Client: The target is asparaginase: MPVPRGGRRSARGSGGPTLQAESQSEATSVKITVICTGGTIDKDYSCDLGGYNFEVGEPAVKRVLDRLRSVNFQYEVHSVVRKDSLDMTPEDRQAIAQACRECVDDRILVTHGTDTMLETAAVLSAIGGKTIVMTGAMRPEKFADSDAQFNFGLAVGALNVLPPGVYVAMSGRVYPWNRCRKDRRTEMFVESQG

The starting antibody Fv is: VH: EVQLVQSGAEVKKPGESLKISCKGSGYDFIFYEIGWVRQMPGKGLEWMGIILPLDSDIRYSPSFQGQVTISADKSITTAYLQWSSLKASDTAMYYCARSSIQIPSEGNFLWGQGTLVTVSS VL: DIVMTQTPLSSPVTLGQPASISCRSSQSVVTGRGKTFLSWLQQRPGQPPRLLIYEASKRASGVPDRFSGSGAGTDFTLKISRVEAEDVGVYYCMQDLDYPFTFGGGTKVEIK

Predicted complex (target, then binder):
């Protein structure tokens, strides 16, 4: 599918409606919904108590997107769950799935803790007609050596080109959710044997 | 609510075949490895092998490679351990145990109640 | 294969006294990112094994706080601060980092 071509925007407060109306061709712009669920990508020191608690905080994707000078897509960010993935319940995974179903957009990025990411992916796999890419990080986004920004870019790229389905964008690869696993020794996502 | 329920005790003669089962319930079966562990009378625990039902990835301990067959049936959430020809030395308690594919040591291990297999002539 | 060596083989203790069990692995069971694939199991007489400790030091749900685990790399310890009658049984360390998964030889804890 061709990418939307935005019109140019030109507007002055004294001008008539002419130039601003022409710049509204952006209605064809790509739109991505980001569903944030916690995990290591979102871990931060608590500023309220002098930074002694290292815990899941505000969605890191907001900081990543705010630092980008310009992007050629529109986005919304929704924080649905703020947990380490090991603390998630079946009800949490259903809430994530419901948020994905309710999205108007058909391109959804889900940020998630890596340890139970595939359990949530299986719940999301029942959703038709949407391209859902899950990602996270092995190191918190706040760390200088984090993989978070790289994984986010990988996931956005995958959303632009993949057909409807649920995918994992981790470790420099994009996998169908049911064709990968997290390797015990390396802690990387690798292709399933089988 | 999460359970592994094994098939009942077996008394067999050398040379006979046997297939014992481990049924998982109360969880999403395909995302957890099912391992098999042998305990010979008065002895310790020996890991035999493991299966991930999601993709049928099977790994055997070298000591058990070629001596048993591990399998699973996803449709009835059941894993199996099978011998084609039993020996008296196969007399032991056999356990199944579950672990997560995504959190290999994170406290999700669950053990079945065991299946006593007795092989005597 | 990662060999797991437990000592002692038998630990008779007086009720209310501490017990300490050592486990040594032939290779590190800790990844480069610091995750530890070392567990302690308890097997009471006539029962299946039960998880006590995972990740070397974390108590499983329902495990009393008199049980504690410690260690790093290749050397690990399970401690029972005050042995009770229900603690009689055999204790195993286990690694699940590399296939095949392997167990220590076991330590029998009994009341003397």
């Amino acid at each position: 599918m061709p990418v939307p071509r935005g019109g140019r925007r030109s507007a002055r407060g004294s001008g008539g409606p002419t130039l601003q109306a022409e710049s509204q061709s952006e209605a064809t712009s790509v739109k991505i919904t980001v569903i944030c669920t916690g995990g290591t990508i979102d871990k931060d020191y608590s500023c309220d108590l002098g930074g002694y608690n290292f815990e899941v905080g505000e969605p890191a994707v907001k900081r990543v997107l705010d630092r980008l000078r310009s992007v050629n897509f529109q986005y919304e960010v929704h924080s649905v769950v703020r947990k380490d993935s090991l603390d998630m319940t079946p009800e949490d995974r259903q809430a994530i799935a419901q948020a994905c179903r309710e999205c108007v957009d058909d391109r959804i990025l889900v940020t998630h803790g890596t340890d139970t990411m595939l359990e949530t992916a299986a719940v999301l796999s029942a959703i038709g007609g949407k391209t859902i890419v899950m990602t996270g990080a092995m190191r918190p986004e706040k760390f200088a050596d984090s993989d978070a920004q790289f994984n986010f870019g990988l996931a956005v790229g995958a959303l632009n080109v993949l057909p409807p389905g649920v995918y994992v964008a981790m470790s420099g690869r994009v996998y169908p959710w049911n064709r990968c696993r997290k390797d015990r020794r390396t802690e990387m996502f690798v292709e399933s044997q089988g | 609510e999460v359970q592994l329920v094994q098939s009942g005790a077996e008394v067999k003669k050398p040379g006979e075949s046997l297939k014992i089962s481990c049924k998982g319930s109360g969880y999403d079966f395909i995302f957890y490895e099912i391992g098999w562990v042998r305990q010979m009378p008065g002895k310790g625990l020996e890991w035999m092998g493991i299966i991930l039902p999601l993709d049928s990835d099977i790994r055997y301990s070298p000591s058990f490679q070629g001596q048993v067959t591990i399998s699973a049936d996803k449709s009835i959430t059941t894993a199996y351990l099978q011998w084609s020809s039993l020996k008296a030395s196969d007399t032991a308690m056999y356990y199944c145990a579950r672990s997560s594919i995504q959190i290999p040591s994170e406290g999700n291990f669950l053990w079945g109640q065991g299946t006593l297999v007795t092989v005597s002539s | 294969d990662i060999v797991m060596t437990q000592t002692p083989l038998s630990s008779p203790v007086t009720l209310g006294q501490p017990a300490s069990i050592s486990c040594r692995s032939s290779q590190s069971v800790v990844t480069g990112r610091g995750k530890t694939f070392l567990s302690w199991l308890q097997q009471r007489p006539g029962q299946p094994p039960r998880l006590l400790i995972y990740e070397a030091s974390k108590r499983a749900s329902g495990v009393p706080d008199r049980f504690s685990g410690s260690g790093a790399g290749t050397d690990f310890t399970l401690k029972i601060s005050r042995v009770e009658a229900e603690d009689v049984g055999v204790y195993y360390c286990m690694q699940d980092l590399d296939y095949p998964f392997t167990f220590g030889g076991g330590t029998k804890v009994e009341i003397k």

Consultant: None of these binders has been made or tested; structures and outcomes alike are predictions.

Client: Numbering each chain sequentially, tell me plainly whether the heavy-chain swap H:Q102->S helps or harms binding.

Consultant: It helps, by prediction, and this design becomes the parent sequence. The starting antibody cannot be placed reliably on the target, whereas H:S102, in CDR-H3, hydrogen-bonds to the backbone of the target's D115. A short polar side chain may fit there more easily than glutamine.

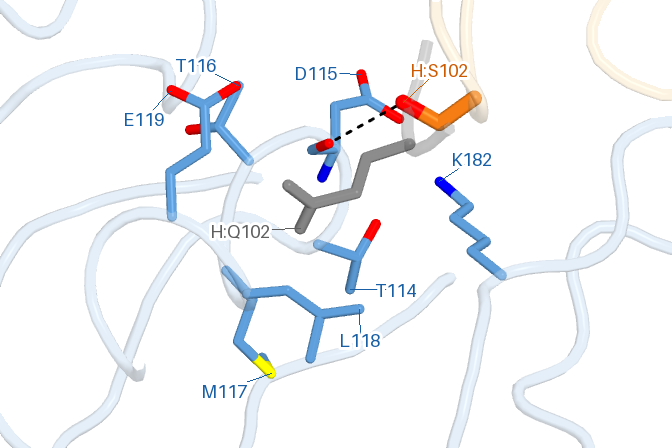
H:Q102->S is shown with the old side chain gray, the new one orange, and target residues including D115 and E119 blue. In every panel, a dashed line is a polar contact in that particular model; some don't hold up in repeat predictions, and the text doesn't count them.

Client: Does H:D57->Y make the binder stickier?

Consultant: No, far less sticky in the model, so the parent stays. In CDR-H2, H:D57 forms a salt bridge with target R181 and hydrogen-bonds to the Q193 backbone. With tyrosine, no dependable binding arrangement emerges. Losing the charge pair may be too costly with these particular neighbours.

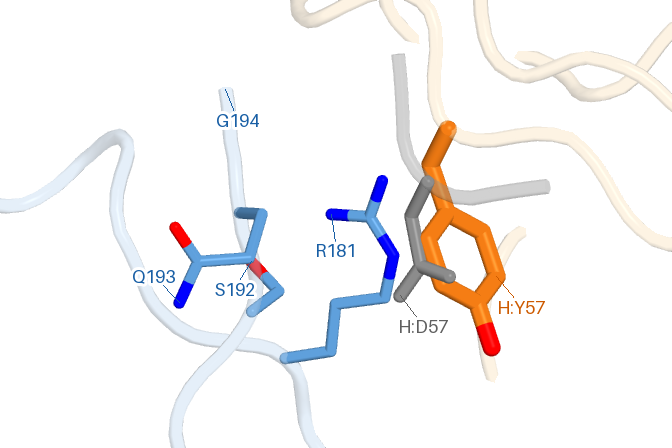
H:D57->Y is shown beside target R181, S192 and Q193.

Client: In what direction, if any, does the light-chain swap L:R33->Y move binding?

Consultant: Predicted binding stays about level, and the parent is kept. Either residue at this CDR-L1 position rests against target M138 and E187. Tyrosine gives up a salt bridge to E187 but removes a positive charge near target K182, while L:K35 picks up the pairing with E187. These effects may cancel.

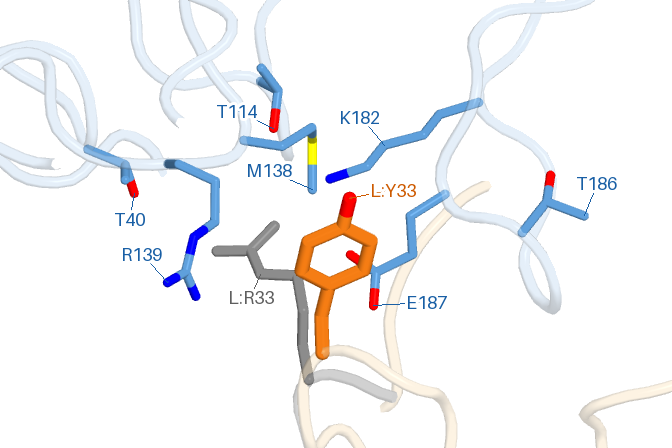
L:R33->Y is shown with target M138, K182 and E187.

Client: Do H:F31->Y and L:Q27->L together help or harm?

Consultant: They harm predicted binding badly, and neither is kept. H:F31, in CDR-H1, lies against target E119 and A122, while L:Q27 only grazes R185. The new design has no trustworthy placement. An added hydroxyl might suit that helical patch poorly, but the swaps cannot be judged separately.

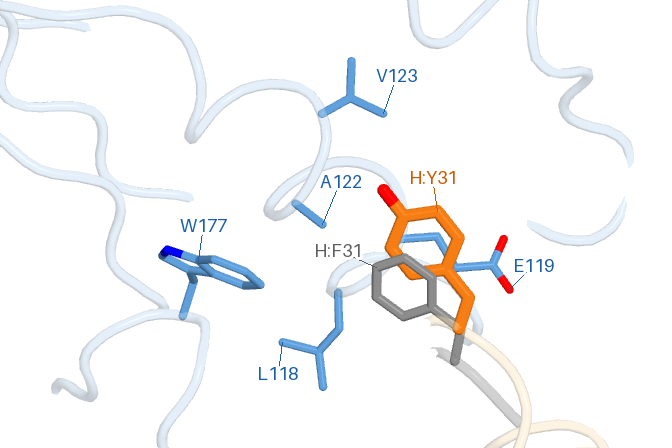
H:F31->Y is shown near target L118, E119 and A122.

Client: Is the binder stickier with H:S56->I, H:I103->L and L:L97->Y?

Consultant: No, it is predicted to be much less sticky, so the parent stands. H:S56 hardly reaches target G194, but H:I103 sits against L86 and D115, and L:L97 against R184 and R185. Reshaping those aliphatic contacts could spoil the fit, though without a reliable complex the cause is uncertain.

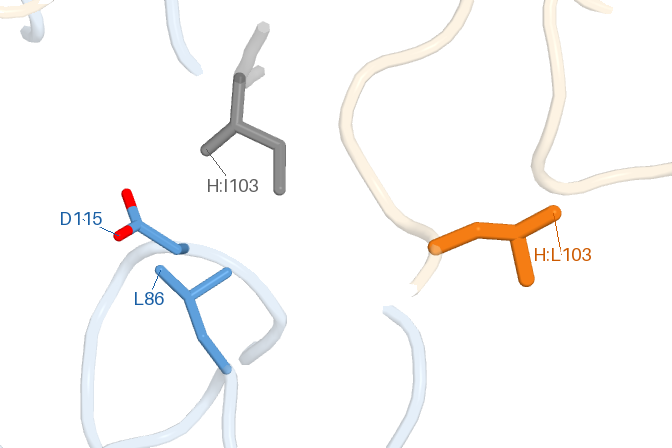
H:I103->L is overlaid on the parent's pose beside target L86 and D115.

Client: Which way does binding go with H:E33->K, H:S100->R and H:I103->L?

Consultant: Steeply downward in the prediction, and all are dropped. H:E33 forms salt bridges with target R181 and R184, the H:S100 backbone hydrogen-bonds to R184, and H:I103 meets L86 and D115. This design finds no convincing position. New positive charges facing arginines plausibly repel them, although H:I103->L may contribute too.

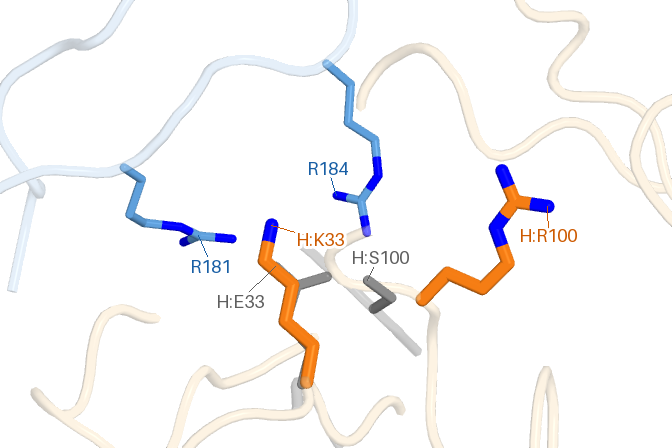
H:E33->K and H:S100->R are overlaid on the parent's pose with target R181 and R184.

Client: Plainly, do H:L52->Q and L:Y99->W help or harm?

Consultant: They do great harm to modelled binding, leaving the parent unchanged. H:L52 leans on target R181, and L:Y99, in CDR-L3, hydrogen-bonds to R181 and R184. The new contacts cannot be defined. Glutamine is less hydrophobic and tryptophan lacks tyrosine's hydroxyl, so either might hold those arginines less well.

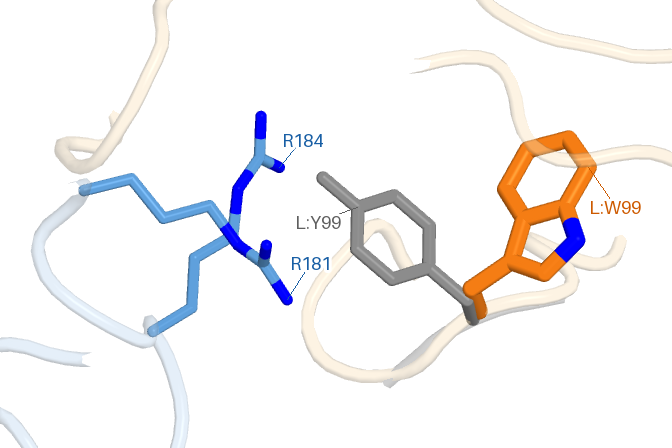
L:Y99->W is shown beside target R181 and R184.

Client: Do H:D55->N and L:F37->W make it stickier?

Consultant: Yes, stickier by prediction, and both enter the parent sequence. H:N55 keeps aspartate's hydrogen bond and packing with target S192, and L:W37 lies against R184 as phenylalanine does. Elsewhere, L:D96 gains a salt bridge to R184 and H:S102 settles against D115, while H:L52 and H:D57 lose packing with R181, and H:I103 with D115. The larger ring may help seat R184, but neither swap can take sole credit.

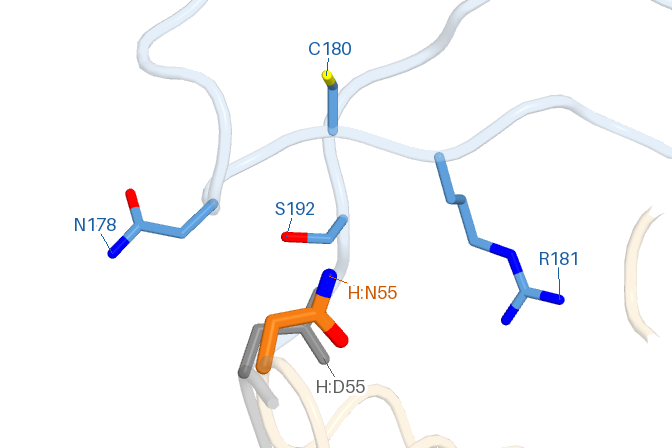
H:D55->N is shown with target N178, C180 and S192.

Client: In what direction do H:L52->F, H:D57->Y and L:K35->H move binding?

Consultant: Upward, as computed, making this the parent sequence. H:F52 presses against target R181, which leucine only brushes. H:Y57 trades aspartate's salt bridge for a hydrogen bond and packing with R181, keeping S192 but releasing Q193. L:H35, like lysine, scarcely meets E187.

Around them, H:L54 gains contact with target N178 and L:T31 hydrogen-bonds to E187, while the salt bridges from H:E33 to R181 and L:R33 to E187 disappear. Since H:D57->Y alone fares badly in the earlier parent, its value seems to depend on its surroundings.

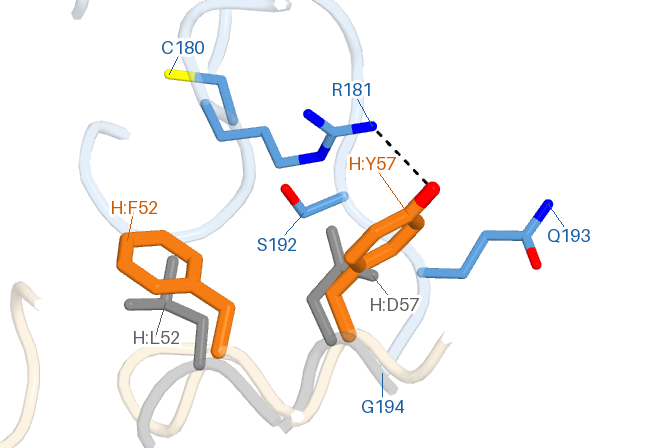
H:D57->Y and H:L52->F are shown around target R181 and S192.

Client: Does the reverse swap H:F52->L help or harm?

Consultant: It harms predicted binding, so phenylalanine stays. Leucine makes only glancing contact with target R181. This single swap shows that the ring contributes here, probably by offering the arginine a broad, flat surface.

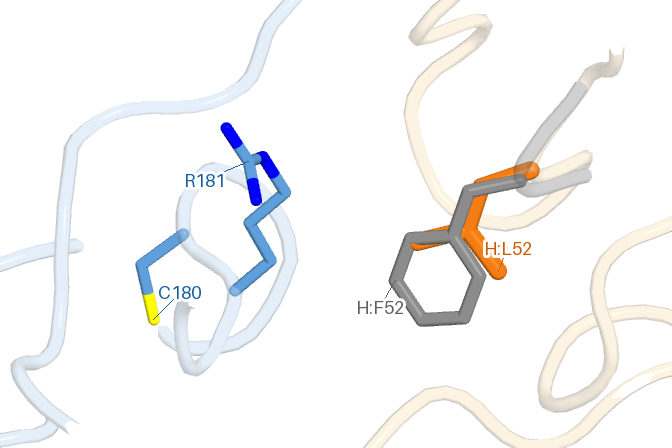
H:F52->L is shown beside target C180 and R181.

Client: Do H:S102->R and L:L97->W give a stickier binder?

Consultant: No, a less sticky one in the model, and the parent remains. H:R102 reaches target L86 and T116 and forms a salt bridge with E119, but loses serine's hydrogen bond to the D115 backbone. L:W97 keeps leucine's contact with R185 but not R184. Those losses may outweigh the gains, even with added salt bridges from L:R33 to E187 and L:D96 to R184.

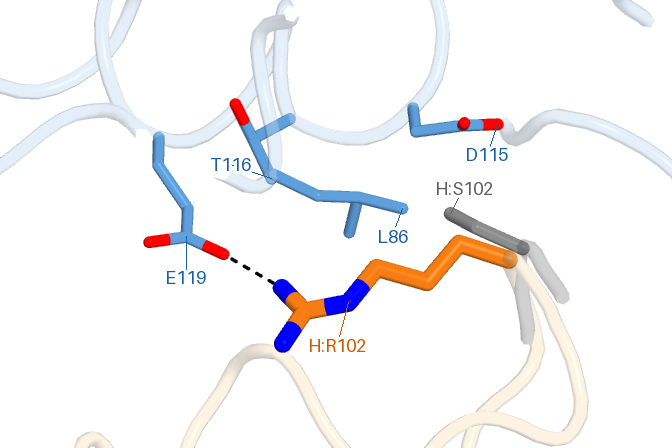
H:S102->R is shown with target L86, D115, T116 and E119.

Client: Where do H:E33->S and H:N55->Q take binding?

Consultant: Far downward, by prediction, so neither carries forward. In the parent, H:E33 pairs with target R184, and H:N55 hydrogen-bonds to S192 and the C180 backbone. The design has no settled binding position. Serine removes the charge and glutamine lengthens the amide's reach; either could be responsible.

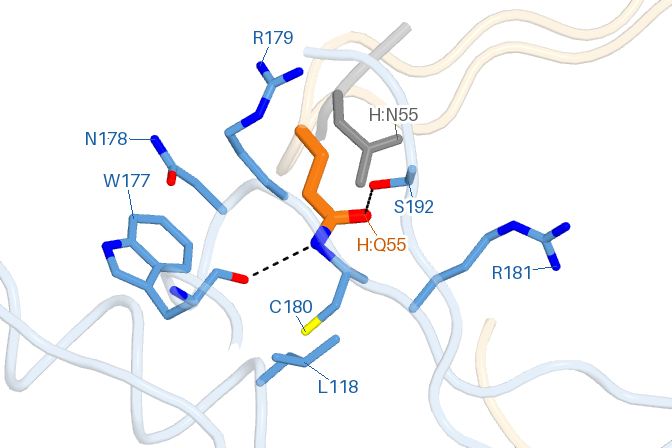
H:N55->Q is shown near target N178, C180 and S192.

Client: Tell me whether H:L54->E with L:L97->Q helps or harms.

Consultant: The pair harms computed binding severely and is set aside. H:L54 nestles against target W177 and N178, and L:L97 against R184 and R185. No credible complex replaces that arrangement. Both swaps turn leucine polar, suggesting that nonpolar packing matters at one or both sites.

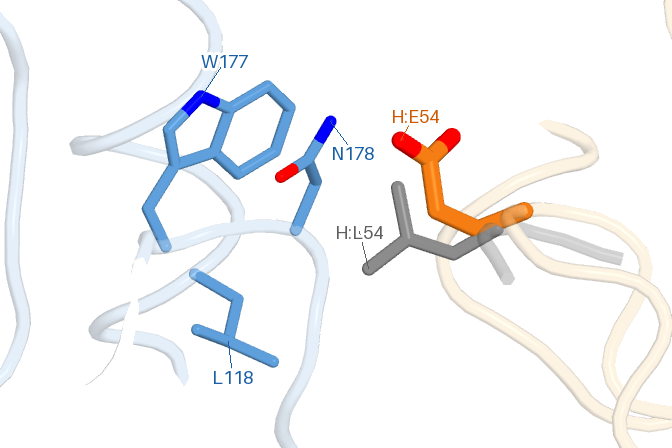
H:L54->E is overlaid on the parent's pose near target L118, W177 and N178.

Client: Is it stickier with H:F31->R and H:S56->Q?

Consultant: No, it is expected to be far less sticky, and the parent holds. H:R31 gains a salt bridge with target E119 but loses the ring's contacts with L118 and A122. H:Q56, like serine, only skims G194. Nearby, H:D28 comes close to the similarly charged E119, and CDR-H2 contacts shift, with H:N55 letting go of S192. The new charge pair seems a poor substitute for hydrophobic cover on this helix.

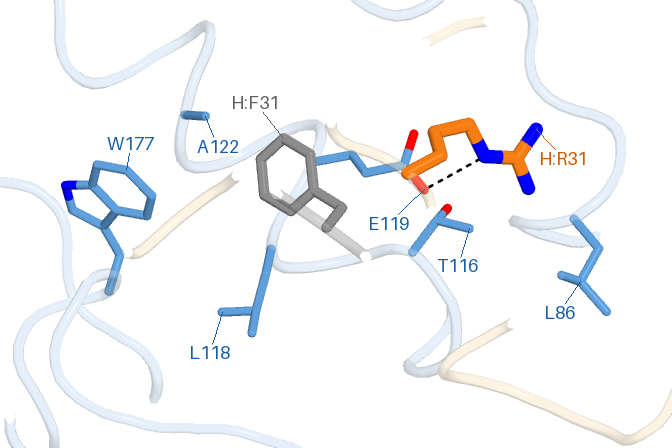
H:F31->R is shown against target L118, E119 and A122.

Client: In what direction, if any, do H:F31->W, H:Y57->E and L:T31->E move binding?

Consultant: Sharply downward in the prediction, so none is adopted. The parent's H:F31 covers target L118, E119 and A122, H:Y57 engages R181 and S192, and L:T31 hydrogen-bonds to E187. Tryptophan might crowd the helix, H:E57 gives up a ring, and L:E31 could repel E187. With no reliable placement, these remain possibilities.

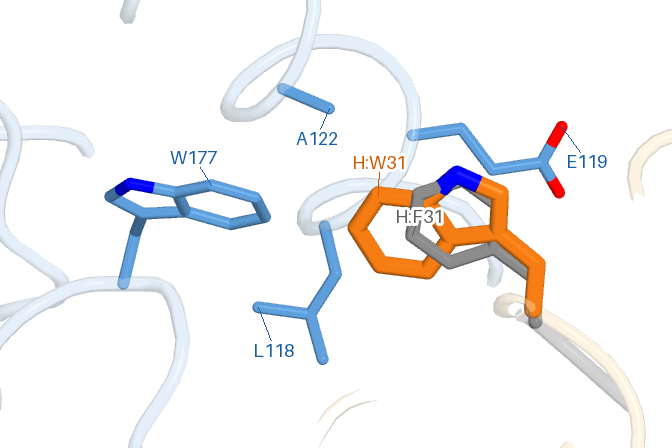
H:F31->W is overlaid on the parent's pose beside target L118, E119, A122 and W177.

Client: Which design comes out best overall?

Consultant: The one carrying H:L52->F, H:D55->N, H:D57->Y, H:Q102->S, L:K35->H and L:F37->W. Its predicted binding is far better than the start's, with moderate confidence in the interface.

Its sequence is: VH: EVQLVQSGAEVKKPGESLKISCKGSGYDFIFYEIGWVRQMPGKGLEWMGIIFPLNSYIRYSPSFQGQVTISADKSITTAYLQWSSLKASDTAMYYCARSSISIPSEGNFLWGQGTLVTVSS VL: DIVMTQTPLSSPVTLGQPASISCRSSQSVVTGRGHTWLSWLQQRPGQPPRLLIYEASKRASGVPDRFSGSGAGTDFTLKISRVEAEDVGVYYCMQDLDYPFTFGGGTKVEIK

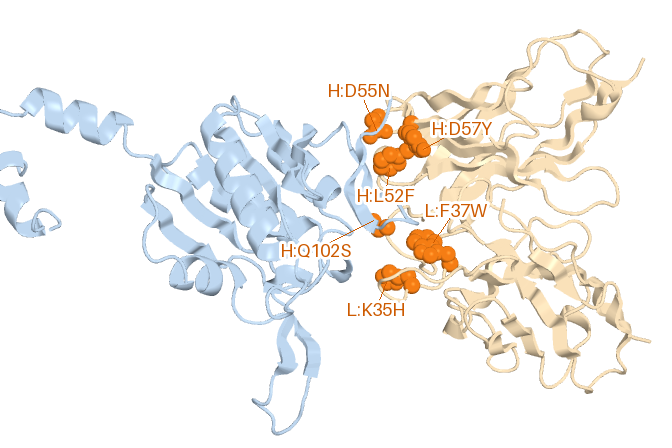
The whole complex is shown with the target pale blue, the binder pale orange, and side chains that differ from the start as orange spheres.

Client: What does this target want from a binder?

Consultant: The predictions favor surrounding the target's arginines with rings, acids and hydrogen-bond partners. R181 takes aromatic H:F52 and, in that company, H:Y57. R184 takes acidic H:E33 and the rings of L:W37 and L:F101, while R185 takes aliphatic L:L97 and acidic L:D98.

Around that centre, they favor small, polar H:S102 at target D115, hydrophobic H:F31 on the L118 to A122 helix, H:L54 at W177 and H:I103 at L86, with neutral hydrogen bonding from H:N55 to S192 and L:T31 to E187. Single swaps support H:S102 and H:F52; the rest is inferred from contacts and grouped swaps.

They argue against positive charges facing the arginines, polar replacements for hydrophobic contacts, and longer side chains where short ones already hydrogen-bond. An added salt bridge does not guarantee better predicted binding, and a swap that fares poorly in one parent may fit another.